# Designing a nanobody against a YlxR family protein

The target is a YlxR family protein from Actinomycetes.

Target sequence: MVIRTCVGCRQRADKSTLVRVVARREGTEWSVLPDARGTLPGRGAYLHPSPECLDLAIRRRAFGRALRVEGRLTTDALGALFAQNQDQST

Starting nanobody, numbered sequentially rather than by an antibody scheme: QVQLVESGGGLVQAGGSLRLSCAASGYTGRIRAYGWYRQAPGKERELVAGITNYNGFTYYADSVKGRFTISRDNAKNTVYLQMNSLKPEDTAVYYCAAYVRLRRWLRYWGQGTQVTVSS

Predicted structure:
């Protein structure tokens, strides 16, 4: 059992319950990307795959610090992955 | 508050191509990303491809990388999935998703379009 800390809620959890995320430079900005297989290069961080933990990490500006990147950073890829489902709207 | 309507599905021989479209309507000004998912009978719905509106970042599942291409036309609020070199295992109902950030991230689904690939 490998333990990691979620960067959102700051709780320790089994690594298997967390999603590894990495930063990738895209033009003048950084994007935080999910790394489901754990194979992407670079510094990683871990996050519960939930909107609550994502929102906590965003509010605390945790991704820039944890991933050691400076500048504008977007989390849209994670938001799309973890979004709350809505019934098909009519 | 977002409605999504998929089109372009159908029956195709293995090796063939299809282009799926997804038209978004309603409160579309806050859409931050789109995704295509698929669900085969007896399996969980899986993410196939995604695209962010902000910087155009694209994601593909390994099983479709190199064969499928997601693209978008923001003026028409439409996202596309070009599917080439289709295989029988690509048979599924394909769903469009749109992602909106308000107080939290919300995901809206279309009704789905059937894609059937025969050998």
């Amino acid at each position: 059992m490998v333990i990691r800390t979620c960067v959102g809620c700051r709780q320790r959890a089994d690594k298997s319950t967390l999603v590894r995320v990495v930063a990738r430079r895209e033009g003048t900005e950084w994007s935080v990307l999910p790394d489901a297989r754990g194979t992407l290069p670079g510094r990683g961080a871990y996050l519960h795959p939930s909107p609550e933990c994502l929102d906590l990490a965003i509010r605390r500006r945790a991704f820039g610090r944890a991933l050691r990147v400076e500048g504008r950073l977007t989390t849209d890829a994670l938001g799309a992955l973890f979004a709350q489902n809505q019934d098909q709207s009519t | 508050q977002v409605q999504l309507v998929e089109s372009g599905g159908g029956l195709v021989q293995a090796g063939g191509s299809l282009r799926l479209s997804c038209a978004a309507s309603g409160y579309t000004g806050r859409i931050r990303a789109y995704g295509w998912y698929r669900q085969a009978p007896g399996k969980e719905r899986e993410l196939v491809a995604g695209i962010t509106n902000y910087n155009g970042f694209t994601y593909y599942a390994d099983s479709v990388k190199g064969r499928f291409t997601i693209s978008r036309d923001n003026a028409k609020n439409t996202v596309y999935l070009q599917m080439n070199s289709l295989k029988p295992e690509d048979t599924a109902v394909y769903y469009c998703a749109a992602y909106v950030r308000l107080r939290r991230w919300l995901r809206y689904w279309g009704q789905g379009t059937q894609v059937t690939v025969s050998s």

All structures and binding effects here are computed and would need experimental confirmation.

## 1. Y99V

The starting design is the first baseline. Its Y99, in CDR3, packs against the target's helical A80 and A83. Does Y99V affect binding?

Result: It seems to, with a large predicted improvement, and this mutant becomes the baseline. Valine keeps both contacts, while binder W105 gains a hydrogen bond to target D55 and binder R107 bonds to the backbone of target A80 and L81. The smaller side chain probably lets CDR3 settle closer to the helix.

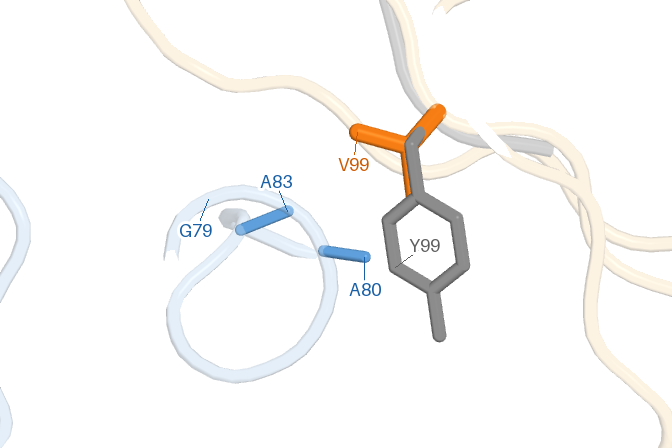
Y99V near target G79, A80 and A83, with the old side chain gray, the new one orange and target residues blue. The close-ups each come from a single predicted structure, whose polar contacts are dashed; a bond that most other predictions lack is treated as absent in the text.

## 2. L106R

CDR3's L106 rests against Q86 in a target loop. Were the binder to carry L106R, how would it fare?

Result: Likely on par with the baseline, which stays. Arginine keeps the contact and adds a hydrogen bond to Q86, perhaps worth little because water competes for both partners.

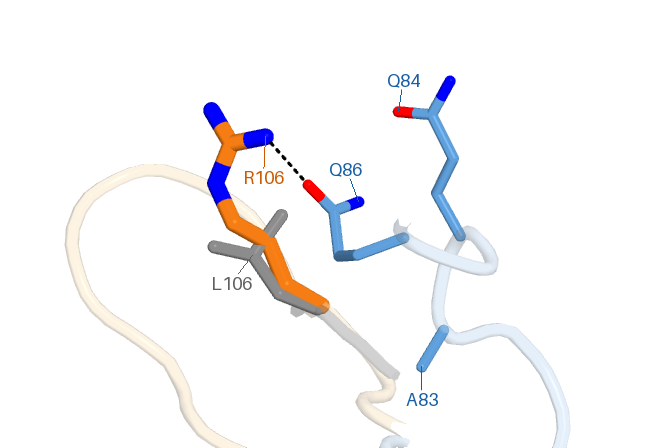
L106R near target A83, Q84 and Q86.

## 3. R101P

CDR3's R101 forms a salt bridge with the target's helical D55. Which binds more tightly, R101P or the baseline?

Result: The baseline, by a wide predicted margin. Proline makes no lasting target contact, and binder W105 also loses its bond to D55. Beyond removing a charge, proline restricts the backbone, which may distort CDR3.

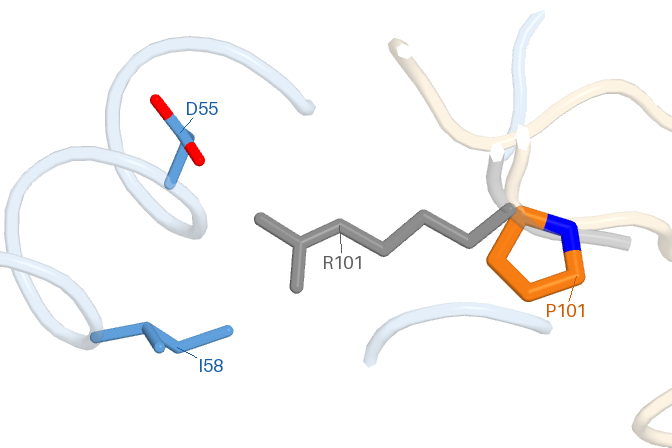
R101P near target D55 and I58.

## 4. L106P/R107S

Binder L106 touches target Q86. Its neighbor R107 hydrogen-bonds to the backbone of target A80, L81 and A83, pairs backbone to backbone with Q84 and Q86, and bonds to N85. What would you anticipate from L106P/R107S?

Result: A steep predicted decline, so the baseline stays. The mutant cannot be placed reliably on the target, leaving its contacts unknown. Proline could disturb the backbone pairing, and serine lacks arginine's reach, but their effects cannot be separated.

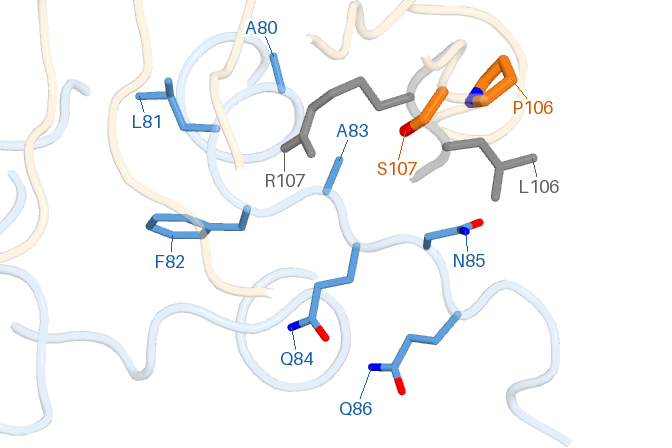
L106P/R107S near target residues A80 through Q86.

## 5. Y59P/R107Q

CDR2's Y59 packs against the target's helical A77, and binder R107 bonds along the A80–Q86 stretch. Would Y59P/R107Q hold the target more firmly?

Result: No, far less firmly in the prediction, and the baseline stays. Proline loses A77. Glutamine preserves the backbone pairing with Q84 and Q86 but none of arginine's other bonds. Either loss could matter, as could proline's strain on CDR2.

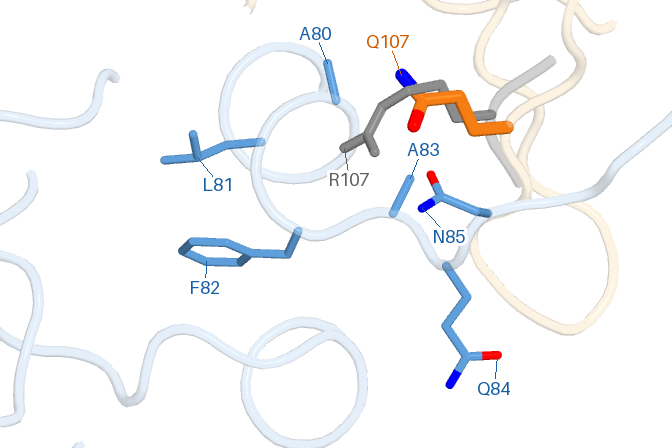
R107Q near target residues A80 through N85.

## 6. Y54K

CDR2's Y54 lies against E29 on a target strand and hydrogen-bonds to it. Is binding enhanced by Y54K?

Result: No, it is predicted to be essentially unaltered, so the baseline stays. Lysine gives up the E29 contacts and sits near the target's similarly positive R72. That this costs so little suggests the tyrosine is dispensable.

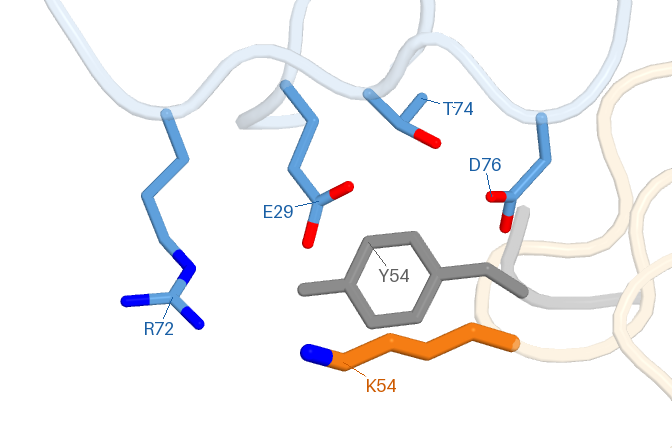
Y54K near target E29, R72, T74 and D76.

## 7. A33V/F57Y

CDR1's A33 only grazes target D76 and A80, while CDR2's F57 lies on the target's strand residues R24, E26 and L33. Does A33V/F57Y affect binding?

Result: It seems to: predicted binding improves, and this mutant becomes the baseline. Valine now packs against D76 and A80, plausibly filling a gap beside the helix. Tyrosine keeps the same ring contacts, and its hydroxyl may suit the charged surroundings. Neither replacement can be credited alone.

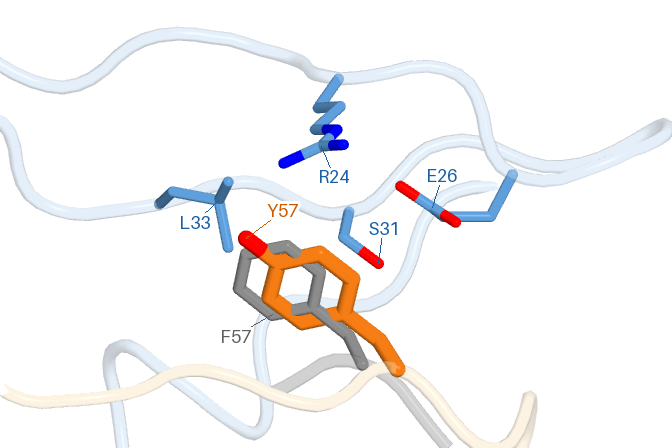
F57Y near target R24, E26, S31 and L33.

## 8. Y59V/R107I

Binder Y59 contacts target A77, and binder R107 bonds to target A80, Q84, N85 and Q86. How would a binder carrying Y59V/R107I fare?

Result: Likely far worse than the baseline, which stays. Valine scarcely reaches A77. Isoleucine packs against A83 and Q84, but all of arginine's hydrogen bonds disappear. Nonpolar contact may be a poor substitute for those bonds, though both positions have changed.

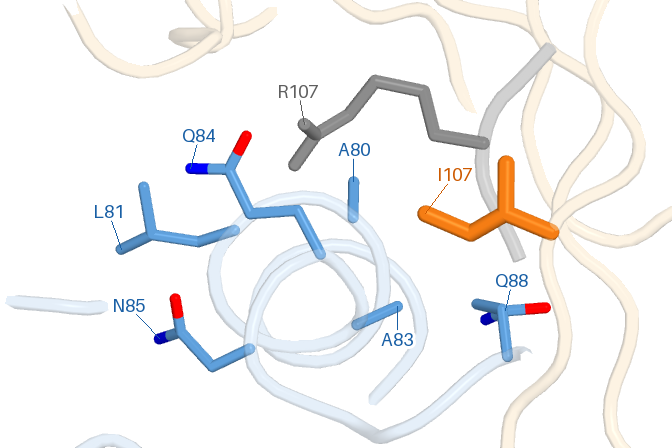
R107I near target A80, L81, A83, Q84, N85 and Q88.

## 9. T52I/Y54S

In CDR2, T52 touches target A77, while Y54 now bonds to target E29 and R72 and lies against T74. Which binds more tightly, T52I/Y54S or the baseline?

Result: The mutant is predicted to, and it becomes the baseline. Isoleucine offers A77 a more hydrophobic partner. Serine keeps only the E29 bond, but binder N55 now bonds to E29 too. Better packing, more room for N55, or both could explain the gain.

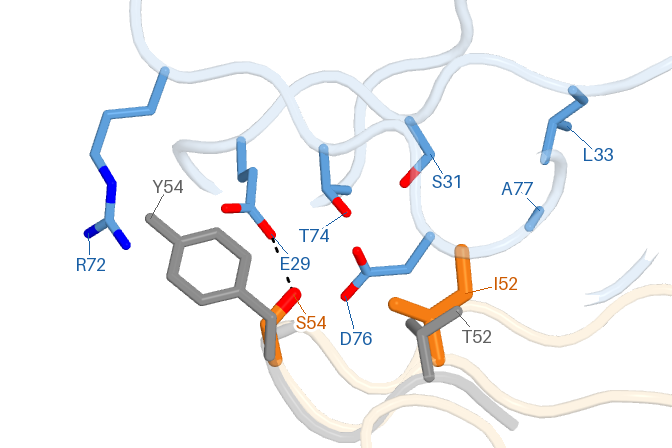
T52I/Y54S near target E29, S31, L33, R72, T74, D76 and A77.

## 10. R32F/L106F

CDR1's R32 forms a salt bridge with the target's helical D76, and binder L106 touches target Q86. What would you anticipate from R32F/L106F?

Result: A large predicted decline, so the baseline stays. F32 still touches D76 but cannot balance its charge, while F106 contacts Q84 as well as Q86. The lost salt bridge is the likelier cause, although it is not tested alone.

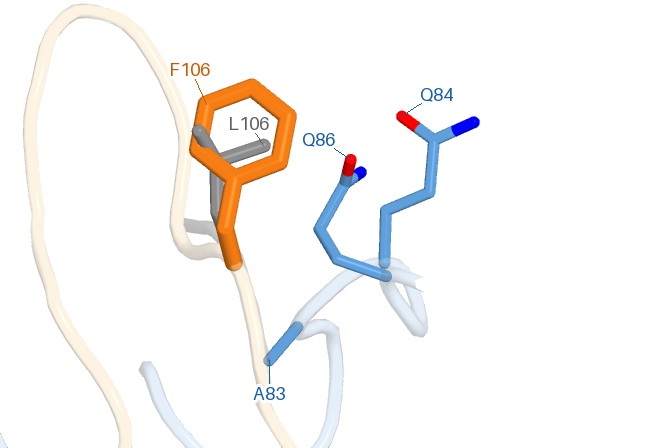
L106F near target A83, Q84 and Q86.

## 11. W105L

CDR3's W105 spans target L54, D76, G79 and A83, and its backbone pairs with Q84. Would W105L hold the target more firmly?

Result: No, far less firmly in the model, and the baseline stays. Leucine reaches only A80. The binder shifts, losing its contacts with target E29 and the salt bridge from framework D62 to target R37. Tryptophan's broad ring probably anchors the whole pose, lying where glycine leaves the helix surface open.

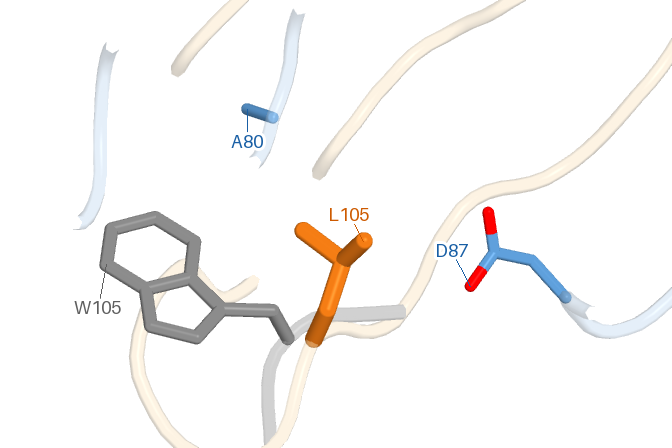
W105L near target A80 and D87, with the old binder laid onto the new pose.

## 12. R101A

Binder R101 still forms its salt bridge with target D55. Is binding enhanced by R101A?

Result: No, the prediction is essentially unchanged, and the baseline stays. Alanine makes no persistent target contact, so the salt bridge appears expendable. The cost of R101P therefore probably comes from proline's effect on the backbone.

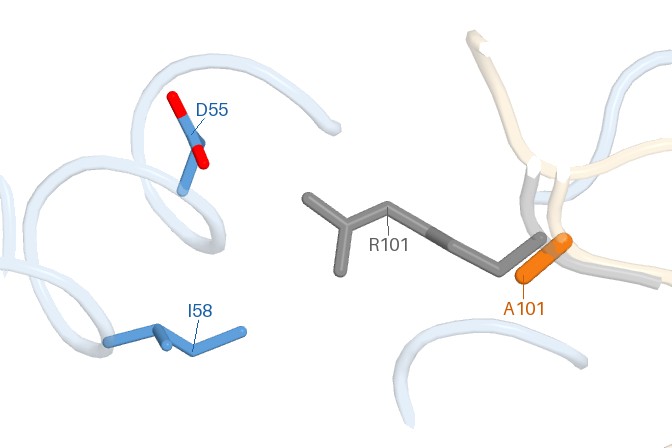
R101A near target D55 and I58.

## 13. W105Y/R107F

Binder W105 covers target L54, D76, G79 and A83, and binder R107 bonds along the A80–Q86 stretch. Does W105Y/R107F affect binding?

Result: It seems to: predicted binding weakens, and the baseline stays. Tyrosine keeps much of the packing and bonds to target T75 and D76, while phenylalanine merely rests against A83 and Q84. The pose shifts and both backbone pairings vanish, which the new bonds apparently cannot offset.

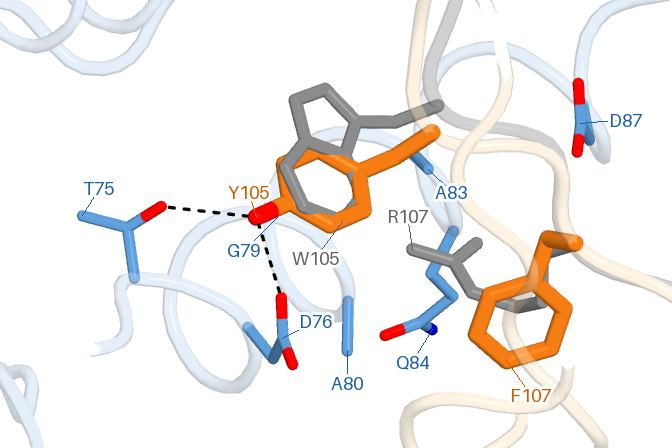
W105Y/R107F near target T75, D76, G79, A80, A83, Q84 and D87.

## 14. R104F/L106E

CDR3's R104 brushes target Q84, and binder L106 touches target Q86. How would a binder carrying R104F/L106E fare?

Result: Likely level with the baseline, which stays. Phenylalanine packs against Q84, and glutamate keeps the Q86 contact. Tolerance of so large a change in charge suggests that both side chains are peripheral.

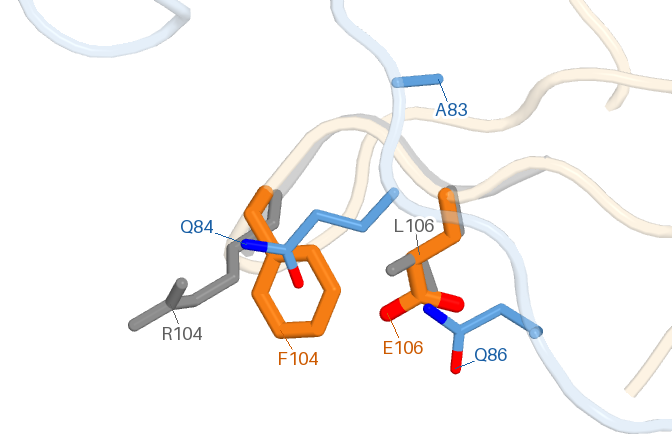
R104F/L106E near target A83, Q84 and Q86.

## 15. L106N

Binder L106 contacts only target Q86. Which binds more tightly, L106N or the baseline?

Result: Neither, as they look equivalent in the prediction, and the baseline stays. Asparagine adds a hydrogen bond to Q86, and binder W105 regains one to target D55. As with L106R, extra bonds need not bring a net gain.

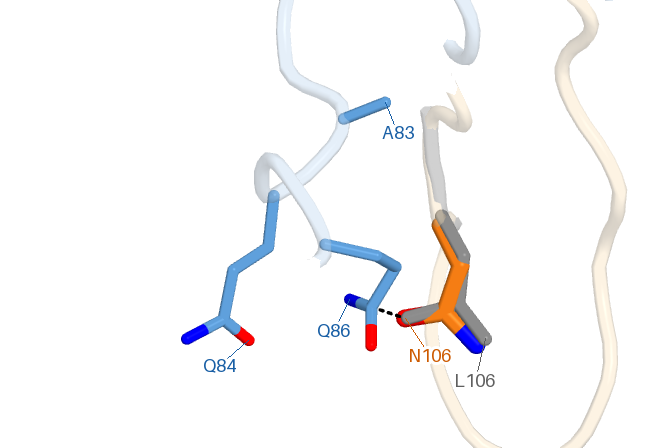
L106N near target A83, Q84 and Q86.

## 16. S54H/N55Y

In CDR2, S54 and N55 both hydrogen-bond to target E29, and N55 also bonds to target S31. What would you anticipate from S54H/N55Y?

Result: A predicted decline, so the baseline stays. Histidine hardly contacts E29 or R72. Tyrosine keeps the S31 bond and packs against E26, E29 and T74. Both bonds to E29 are gone, possibly leaving its charge covered without a partner.

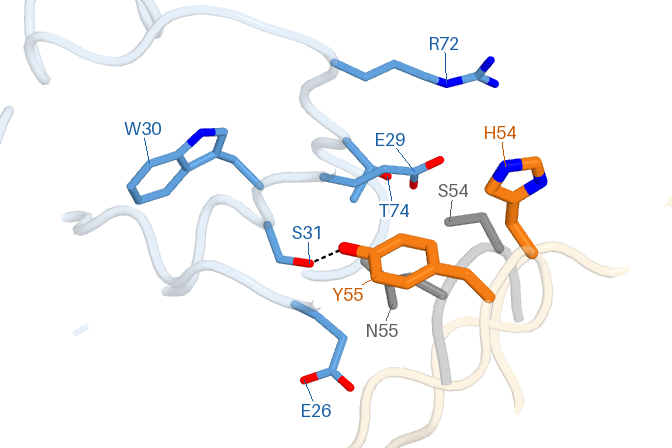
S54H/N55Y near target E26, E29, W30, S31, R72 and T74.

## 17. Y57F/R107P

Binder Y57 lies on target R24, E26 and L33, and binder R107 bonds through both side chain and backbone. Would Y57F/R107P hold the target more firmly?

Result: No, less firmly according to the model, and the baseline stays. Phenylalanine keeps the same contacts. Proline touches target A83, Q84 and D87 but has no backbone NH and retains none of arginine's bonds. Binder W105 loses its Q84 pairing too, so position 107 is the likelier cause.

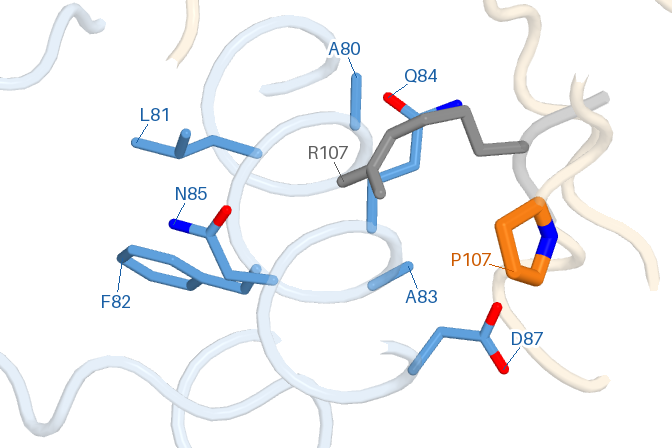
R107P near target A80 through N85 and D87.

## 18. S54Y/Y57D

Binder S54 bonds to target E29, and binder Y57 covers target R24, E26 and L33. Is binding enhanced by S54Y/Y57D?

Result: No, predicted binding is diminished, and the baseline stays. Tyrosine regains its contacts with target R72 and T74, but binder N55 loses E29. Aspartate forms a salt bridge with R24 and bonds to S31, yet leaves L33 and approaches the negative E26. These losses and the repulsion may together outweigh the gains.

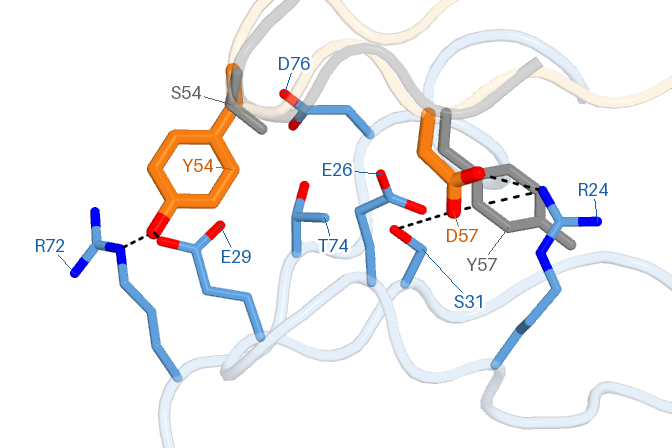
S54Y/Y57D near target R24, E26, E29, S31, R72, T74 and D76.

## What the target wants from a binder

The best design carries A33V/T52I/Y54S/F57Y/Y99V. It is predicted to bind far better than the start, with a confidently modelled interface.

Final sequence: QVQLVESGGGLVQAGGSLRLSCAASGYTGRIRVYGWYRQAPGKERELVAGIINSNGYTYYADSVKGRFTISRDNAKNTVYLQMNSLKPEDTAVYYCAAVVRLRRWLRYWGQGTQVTVSS

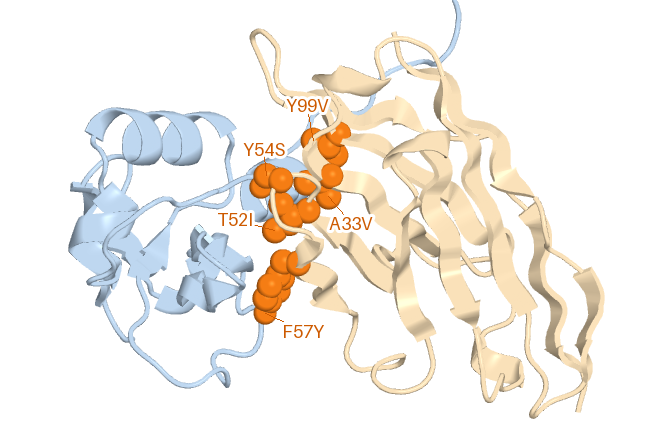
The final complex, with the target pale blue, the binder pale orange and side chains that differ from the start as orange spheres.

Against the target's D76–A83 stretch, the predictions favor compact hydrophobic binder residues: V99 most clearly, with V33 and I52 supported only in pairs. They also favor the broad ring of W105 over G79, and R107 bonding along the helix end and following loop. Every mutant lacking R107 ranks lower, though each carries a second replacement.

With the same caveat, the predictions favor binder R32 opposite target D76, Y59 against target A77, an aromatic ring at 57 over target L33, and small polar residues at 54 and 55 bonding to target E29. Binder positions 101, 104 and 106 appear more permissive.

The predictions argue against proline in CDR3, shrinking W105, putting a negative charge near target E26, and trading the hydrogen bonds of binder R107 or N55 for packing alone.